# Fitting a nanobody to an Hpt domain

The target is a protein from Eubacteriales that contains a histidine phosphotransfer (Hpt) domain. The site is a mostly helical surface where aromatic and aliphatic side chains lie among charged and polar ones.

Target sequence: MEFKEVIGHINLDENAVLERFSGNRALMERFIRKFPEDKTYMELCAAVDANDAEEILRAAHTLKGVTANLGLQMLYADCSKMVEDLRADRDQAVQENFARISKEYQSVVGWLSRLG

Starting nanobody, 117 residues: QVQLVESGGGLVQSGDSLRLSCTASGRLSDMAYVGWYRQAPGKRRELVADIFVGFSPDYADSVKGRFTISRDNTKDTVYLQMNSLKPEDTAVYYCNAINTPEKKSYWGKGTQVTVSS

Modelled complex:
Amino acid sequence: MEFKEVIGHINLDENAVLERFSGNRALMERFIRKFPEDKTYMELCAAVDANDAEEILRAAHTLKGVTANLGLQMLYADCSKMVEDLRADRDQAVQENFARISKEYQSVVGWLSRLG
Amino acid sequence: QVQLVESGGGLVQSGDSLRLSCTASGRLSDMAYVGWYRQAPGKRRELVADIFVGFSPDYADSVKGRFTISRDNTKDTVYLQMNSLKPEDTAVYYCNAINTPEKKSYWGKGTQVTVSS
Repeated sequence: MEFKEVIGHINLDENAVLERFSGNRALMERFIRKFPEDKTYMELCAAVDANDAEEILRAAHTLKGVTANLGLQMLYADCSKMVEDLRADRDQAVQENFARISKEYQSVVGWLSRLG
Repeated sequence: QVQLVESGGGLVQSGDSLRLSCTASGRLSDMAYVGWYRQAPGKRRELVADIFVGFSPDYADSVKGRFTISRDNTKDTVYLQMNSLKPEDTAVYYCNAINTPEKKSYWGKGTQVTVSS
């Protein structure tokens, strides 16, 4: 699948992200393609499995930053909610927040895997 | 406005090591992207190694296993450890950093590395 077609399915605003990369299209595309290789999601998964709130917060905050930089708006919003709830000591929301993050992550990675 | 200053270049012999430093005048932690590039005379500038926040470092095939990029946000400095240097590594080495929220790309003026046989 072509790059433009794939990113249309993940609701990525290509022009806005290109501006964040100071007009460097090759760099932007390289890191969007690399997103499935990002280890932070797996770190988040492990932290949730361990019920380690401090590590969940660290990993979610890192993933929030990565998704912001790459223009992954829905995943960014889901990560932001996780971070907000943990900082407010709403640890009971972790499983619900993680389910949303996991679902959106798998959708994004699924689409990105179809790049040539 | 951030300035990047490279240091650590010089003249060395094949097989030697060098460590390049790139010091930012502002907070390096604000930079989602840092990278080292190099340009040999008569050639296009090429990527050597880079780091994007959240990702493992990337390396050009020609330097994998010999060079290591790292960043130290407490010193606002990016490093390039260059081991087993070869004459083909001779180039001016440039530091690049991108602040994605500000949409700004910064480049240093470069540091010369010369590797003799």

All structures and changes in binding described here are computed, and none has been tested by experiment. Residues are numbered sequentially along each chain, without an antibody numbering scheme.

In the starting model, Tyr33 of the binder's CDR1 loop and Phe52 and Phe55 of CDR2 gather around target Phe31. Binder Asp50 and Asp58 pair with basic side chains, while CDR3 reaches target Glu19, Arg20 and Asn69. Each candidate is made from, and compared with, the current lead, initially this starting design.

## The surface around target Phe21 and Phe31

F52L+T100S+K104V scores far below the starting design. Binder Phe52 rests against target Phe21, Phe31, Asn69 and Leu70, whereas the smaller leucine reaches only the phenylalanines. In CDR3, Ser100 keeps threonine's hydrogen bond to target Asn69 but loses its packing against Arg20, and position 104 only grazes Ser22 either way. Reduced packing is a plausible cause.

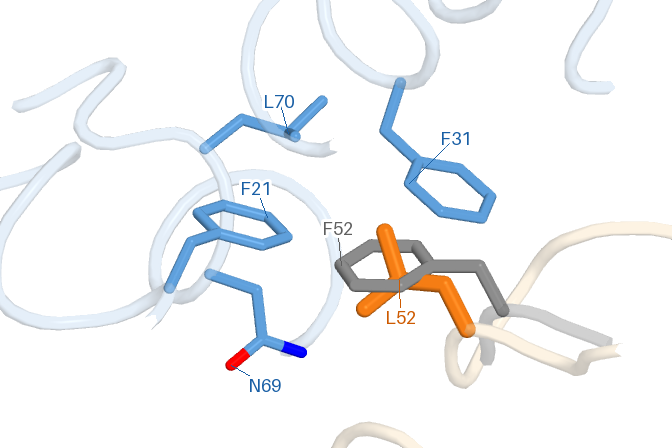
F52L beside target Phe21, Phe31, Asn69 and Leu70, with the old side chain gray, the new one orange and target residues blue. Here and below, any dashes link polar atoms that lie close in one sampled model; the text follows the consensus of the predictions, so the two can differ.

With F52Y+K103T+S105N, computed binding goes down sharply. The model finds no reliable placement for the binder, so the new contacts are unknown. Tyrosine brings a hydroxyl to a largely nonpolar patch, and Thr103 cannot reproduce lysine's salt bridge to target Glu19. Either could matter more than replacing binder Ser105, which only brushes the target.

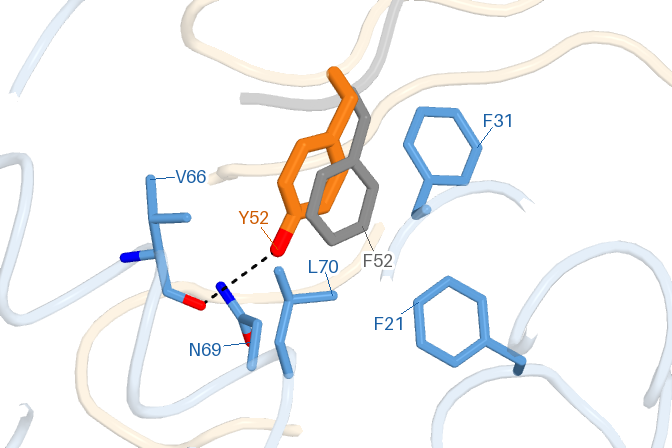
F52Y with target Phe21, Phe31, Val66, Asn69 and Leu70.

Y33S+F52L+P101F also scores far below the lead, and its pose is uncertain. It removes both the Phe52 ring and the Tyr33 ring that covers target Leu27 and Phe31. Replacing Pro101, which has little contact with target Arg20, may additionally loosen CDR3.

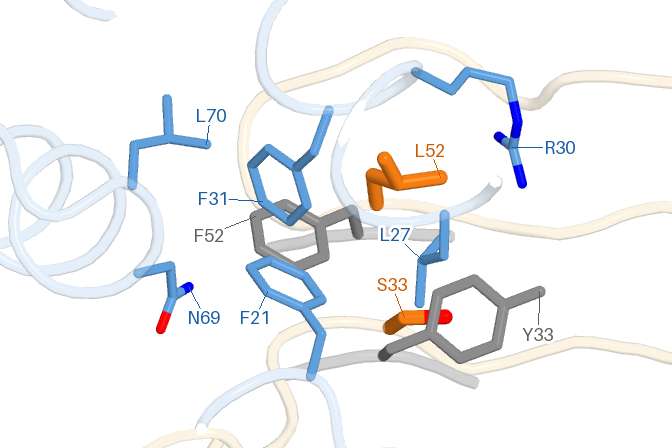
F52L and Y33S among target Phe21, Leu27, Phe31 and Leu70.

## CDR2 near target Asp38

M31F+G54Q+K104V scores above the starting design and becomes the current lead. Binder Gly54, with no side chain, only skims the target. Gln54 reaches across to hydrogen-bond with target Asp38 and Thr40 and pack against Thr62, and binder Ser56 gains a backbone hydrogen bond with target Lys34.

An amide can both donate and accept hydrogen bonds, which suits this polar patch. Binder position 31 makes no steady contact before or after, and 104 remains peripheral. Gln54 is therefore the likeliest contributor, although it is not isolated, and all three substitutions carry forward.

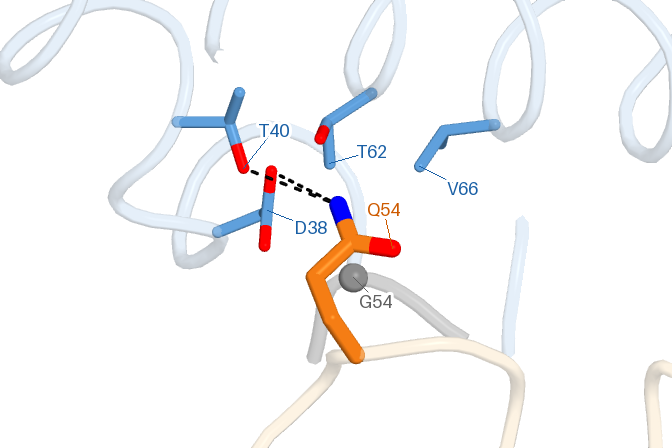
G54Q with target Asp38, Thr40, Thr62 and Val66.

Computed binding falls steeply with F55E+I98R. In the lead, Phe55 lies against target Phe31, Lys34, Phe35, Asp38 and Val66, and Ile98 of CDR3 meets target Phe21. The candidate has no dependable pose, plausibly because both substitutions put charges, which are costly to remove from water, where hydrophobic side chains pack.

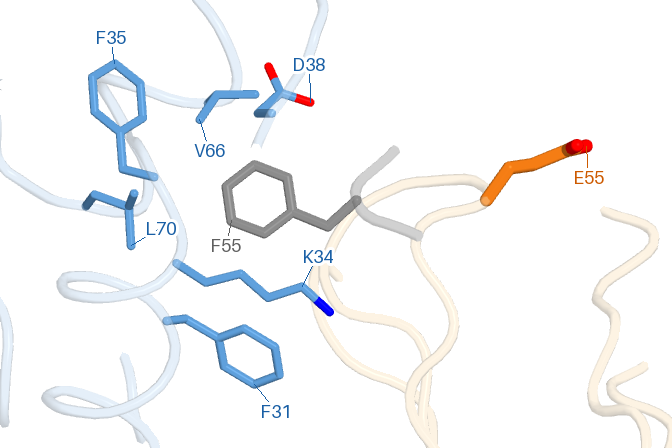
F55E, laid onto the earlier design's pose, near target Phe31, Lys34, Phe35 and Asp38.

## The patch at target Leu27 and Arg30

Y33F+S105P scores far below the lead and cannot be placed with confidence. Phenylalanine preserves the ring that meets target Leu27 and Phe31 but lacks the hydroxyl. Proline restricts the backbone and removes its NH at position 105, which in this lead has a backbone hydrogen bond with target Ser22. The two effects cannot be separated.

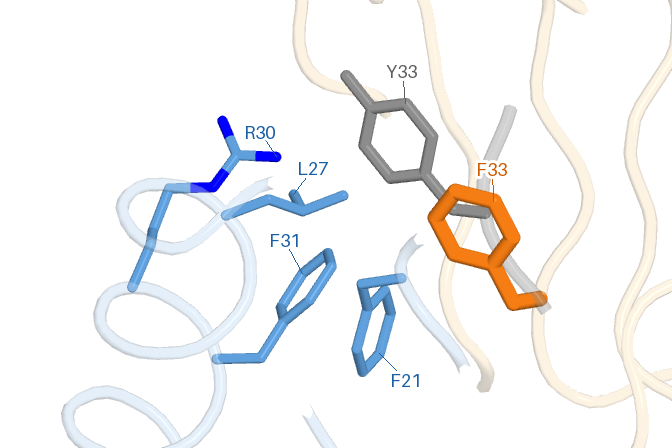
Y33F with target Phe21, Leu27, Arg30 and Phe31.

For Y33L+D50T+S56A, computed binding goes down by a wide margin. Leu33 meets target Phe21 instead of Leu27 and Phe31. Thr50 packs against those two residues but gives up aspartate's salt bridge to target Arg30. Target Lys34 loses both its backbone hydrogen bond with binder position 56 and its salt bridge with Asp58. New packing by binder Leu47 and Asp58 apparently cannot compensate.

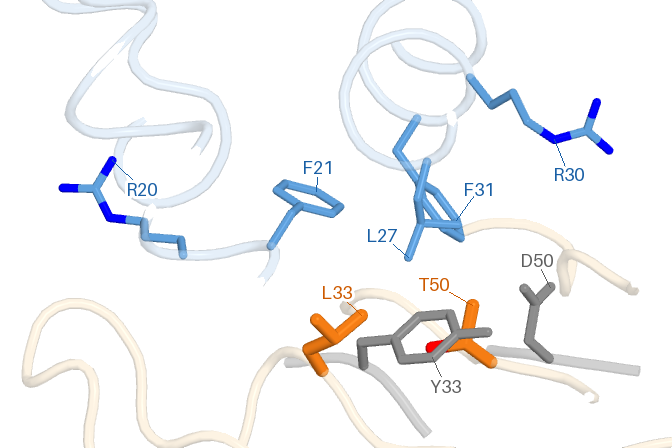
D50T and Y33L near target Phe21, Leu27, Arg30 and Phe31.

D50Y+F55R+T100A lands far below the lead, without a trustworthy pose. Tyr50 lacks the charge that pairs with target Arg30, and Ala100 lacks the hydroxyl of a threonine that hydrogen-bonds to target Asn69. Arg55 puts a positive charge in place of a ring beside target Lys34. Any of these could contribute.

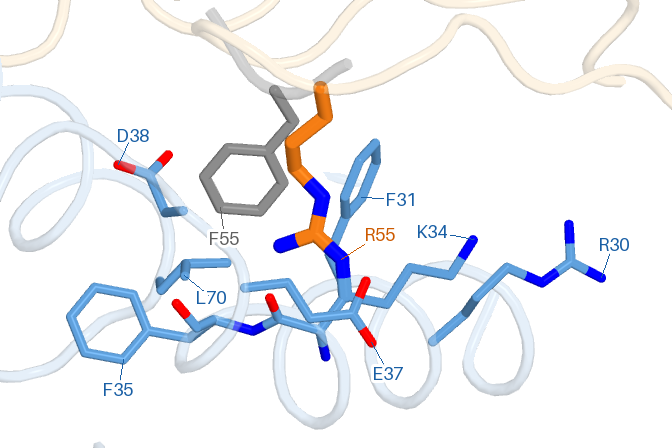
F55R among target Phe31, Lys34, Phe35, Glu37 and Asp38.

Y33L alone sends computed binding far down and leaves the binder's placement unresolved. Here the loss belongs to one position. Leucine is hydrophobic, but shorter than tyrosine and branched, which suggests that target Leu27 and Phe31 need more than a merely nonpolar partner. Tyrosine's ring, its hydroxyl or both may matter.

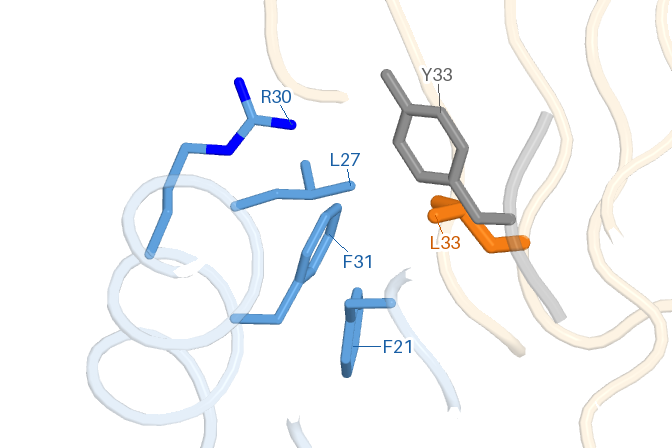
Y33L with target Phe21, Leu27, Arg30 and Phe31.

## The CDR2 rings and neighboring CDR3

F55Y scores above the current lead and replaces it. The ring still packs against target Phe31, Lys34, Asp38 and Val66, and Tyr55 now hydrogen-bonds to the backbone of target Phe31 and Phe35. Binder Gln54 gains contact with target Val66, while Ser56 loses its backbone bond. The added hydroxyl probably helps because it finds partners without sacrificing the aromatic fit.

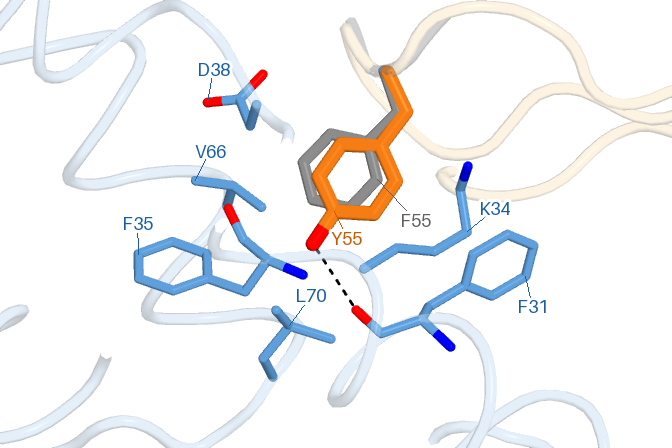
F55Y with target Phe31, Lys34, Phe35, Asp38 and Val66.

F52L+Y55F scores far below this lead. Leu52 again fails to reach target Asn69 and Leu70. Phe55 gives up tyrosine's hydrogen bonds, and binder Gln54 loses packing, although the Ser56 bond returns. Since Y55F only undoes a moderate gain, the size of the fall points toward Leu52.

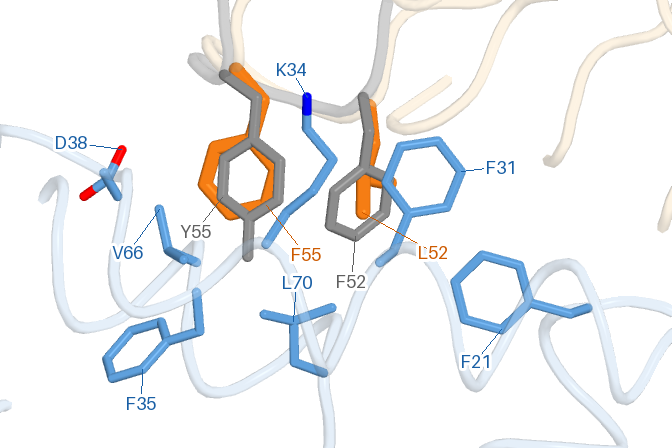
Y55F and F52L among target Phe21, Phe31, Phe35, Val66 and Leu70.

With F52H+S105W, computed binding drops heavily, and no convincing complex emerges. Histidine is flat but smaller and more polar than phenylalanine, probably a poor match for target Phe21, Phe31 and Leu70. Trp105 also adds considerable bulk where serine only grazes target Ser22.

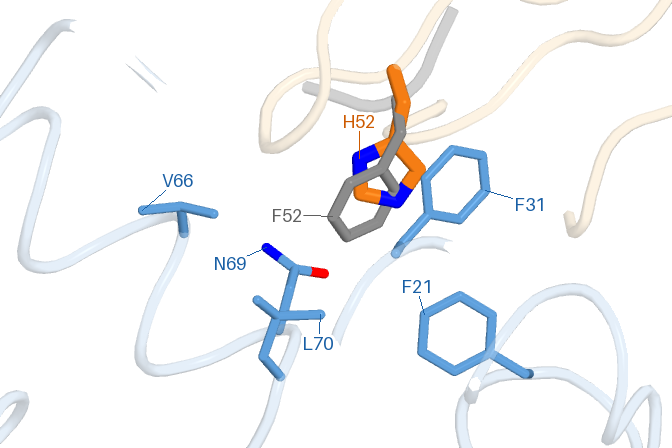
F52H, laid onto the earlier design's pose, near target Phe21, Phe31, Asn69 and Leu70.

D50G+F52Y likewise scores far below the lead, with no settled pose. Glycine removes the carboxylate that pairs with target Arg30. The Tyr52 hydroxyl may lack the partners available at binder position 55, but the accompanying substitution leaves that interpretation open.

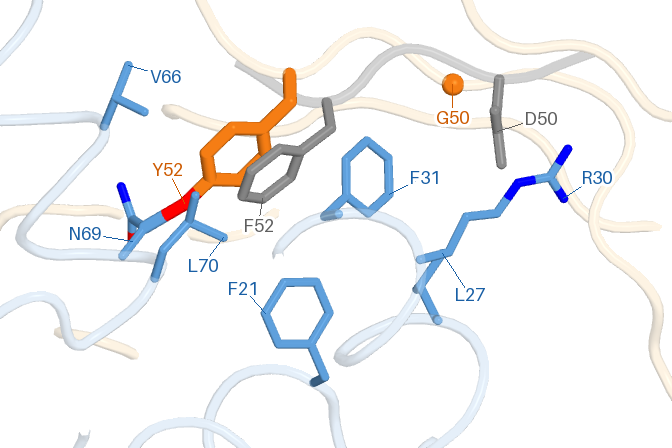
F52Y and D50G near target Phe21, Arg30, Phe31 and Leu70.

Computed binding goes up with Y55F+T100M, which becomes the current lead. Met100 trades threonine's hydrogen bond to target Asn69 for packing across Arg20, Phe21 and Asn69. Phe55 retains the ring contacts without tyrosine's hydrogen bonds. The binder's Ser56 bond returns, while Gln54 and Lys103 lose some packing.

This candidate differs from the earlier M31F+G54Q+K104V lead only by T100M, so its advantage over that design belongs to methionine. The long, flexible side chain probably helps by extending the hydrophobic contact to target Phe21. Nothing here shows that Y55F itself helps, since Tyr55 is not tested alongside Met100.

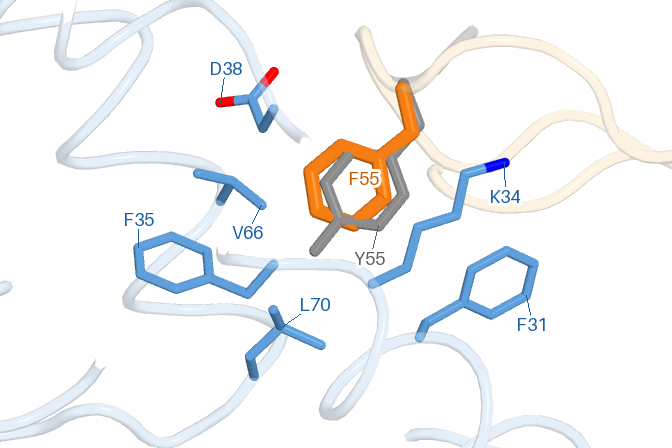
Y55F with target Phe31, Lys34, Phe35, Asp38 and Val66.

## The charged rim and the hydrophobic center

D50E scores far below the lead. Glu50 still forms a salt bridge with target Arg30 and adds contact with Phe31. However, binder Asp58 loses its own bridge to Arg30, and Ser56 loses its backbone bond with target Lys34. One extra methylene appears to disturb the surrounding polar network, even though the charge is conserved.

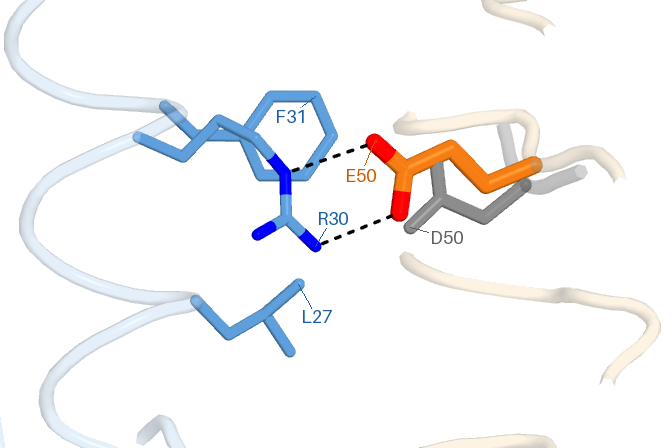
D50E with target Leu27, Arg30 and Phe31.

F52W+I98M+S105L brings a large fall in computed binding, and its bound arrangement is unclear. Tryptophan may be too big for the space Phe52 fills. Met98 simultaneously alters a neighboring contact with target Phe21, and Leu105 enlarges a peripheral side chain, so the cause remains uncertain.

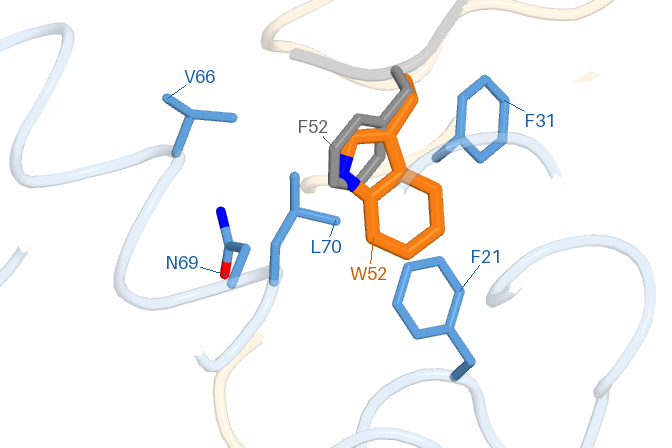
F52W, laid onto the earlier design's pose, near target Phe21, Phe31, Asn69 and Leu70.

F52L+Q54G+M100S scores far below the lead. All three side chains shrink. Leu52 retains only target Phe31, Gly54 loses the hydrogen bonds to target Asp38 and Thr40, and Ser100 scarcely reaches target Arg20 and Asn69. Binder Val53 and Phe55 lose packing too. A new backbone hydrogen bond between Ser105 and target Ser22 seems small compensation.

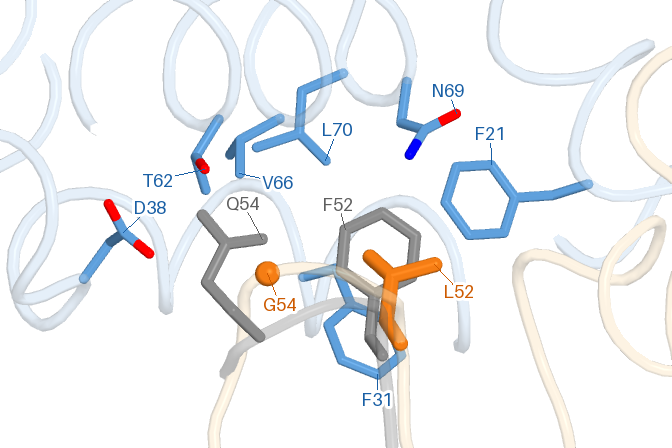
F52L and Q54G among target Phe21, Phe31, Asp38, Thr62 and Val66.

With F55D alone, computed binding goes down steeply, and the model cannot seat the binder reliably. Aspartate offers little surface to target Phe31, Phe35 and Val66, and would bring negative charge near target Asp38. This agrees with the Glu55 and Arg55 candidates in suggesting a preference for an uncharged ring.

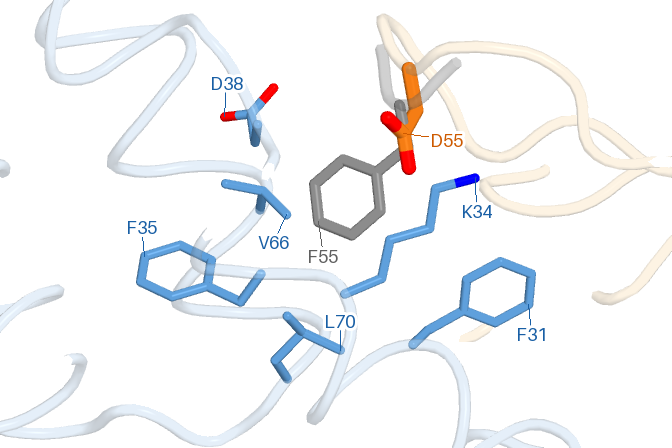
F55D, laid onto the earlier design's pose, near target Phe31, Phe35, Asp38 and Val66.

F52V+K103R scores far below the lead and yields no credible pose. Arginine keeps the positive charge that pairs with target Glu19, though with different geometry. Valine is probably too short to span target Phe21, Phe31, Asn69 and Leu70, making it the likelier cause.

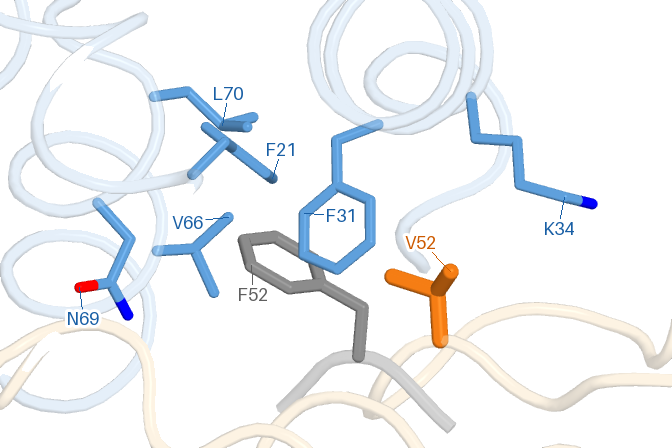
F52V with target Phe21, Phe31, Val66, Asn69 and Leu70.

## The interface as a whole

The best design carries M31F+G54Q+T100M+K104V, with position 55 back at its original phenylalanine. It scores far above the start, and its interface is predicted with confidence.

Final sequence: QVQLVESGGGLVQSGDSLRLSCTASGRLSDFAYVGWYRQAPGKRRELVADIFVQFSPDYADSVKGRFTISRDNTKDTVYLQMNSLKPEDTAVYYCNAINMPEKVSYWGKGTQVTVSS

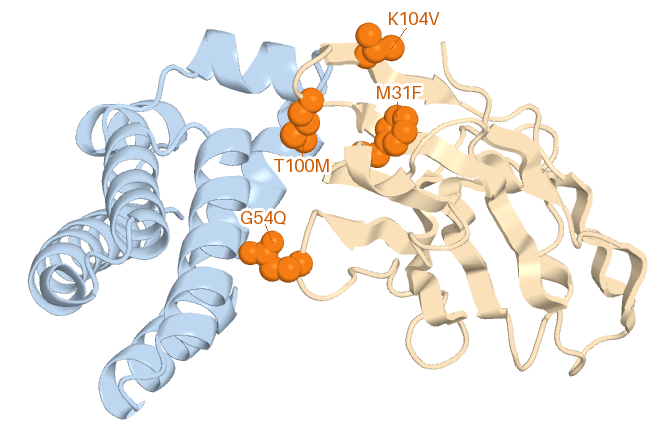
The final complex, with the target pale blue, the binder pale orange and side chains that differ from the start as orange spheres.

The predictions favor a binder that surrounds target Phe31 with aromatic side chains: tyrosine at 33, phenylalanine at 52, and phenylalanine or tyrosine at 55, where tyrosine does better in the only direct comparison. Every candidate replacing Phe52 fares much worse, although each also carries other substitutions. Beside these rings, the models favor Met100, which joins Ile98 against target Phe21.

Around that center, the favored binder has a short acidic side chain at 50 for target Arg30, Asp58 for target Arg30 and Lys34, and Lys103 for target Glu19. Gln54 probably contributes by reaching target Asp38 and Thr40. The predictions argue against charge at binder position 55, loss of the ring at 33, a different size or polarity at 52, and lengthening or neutralizing Asp50.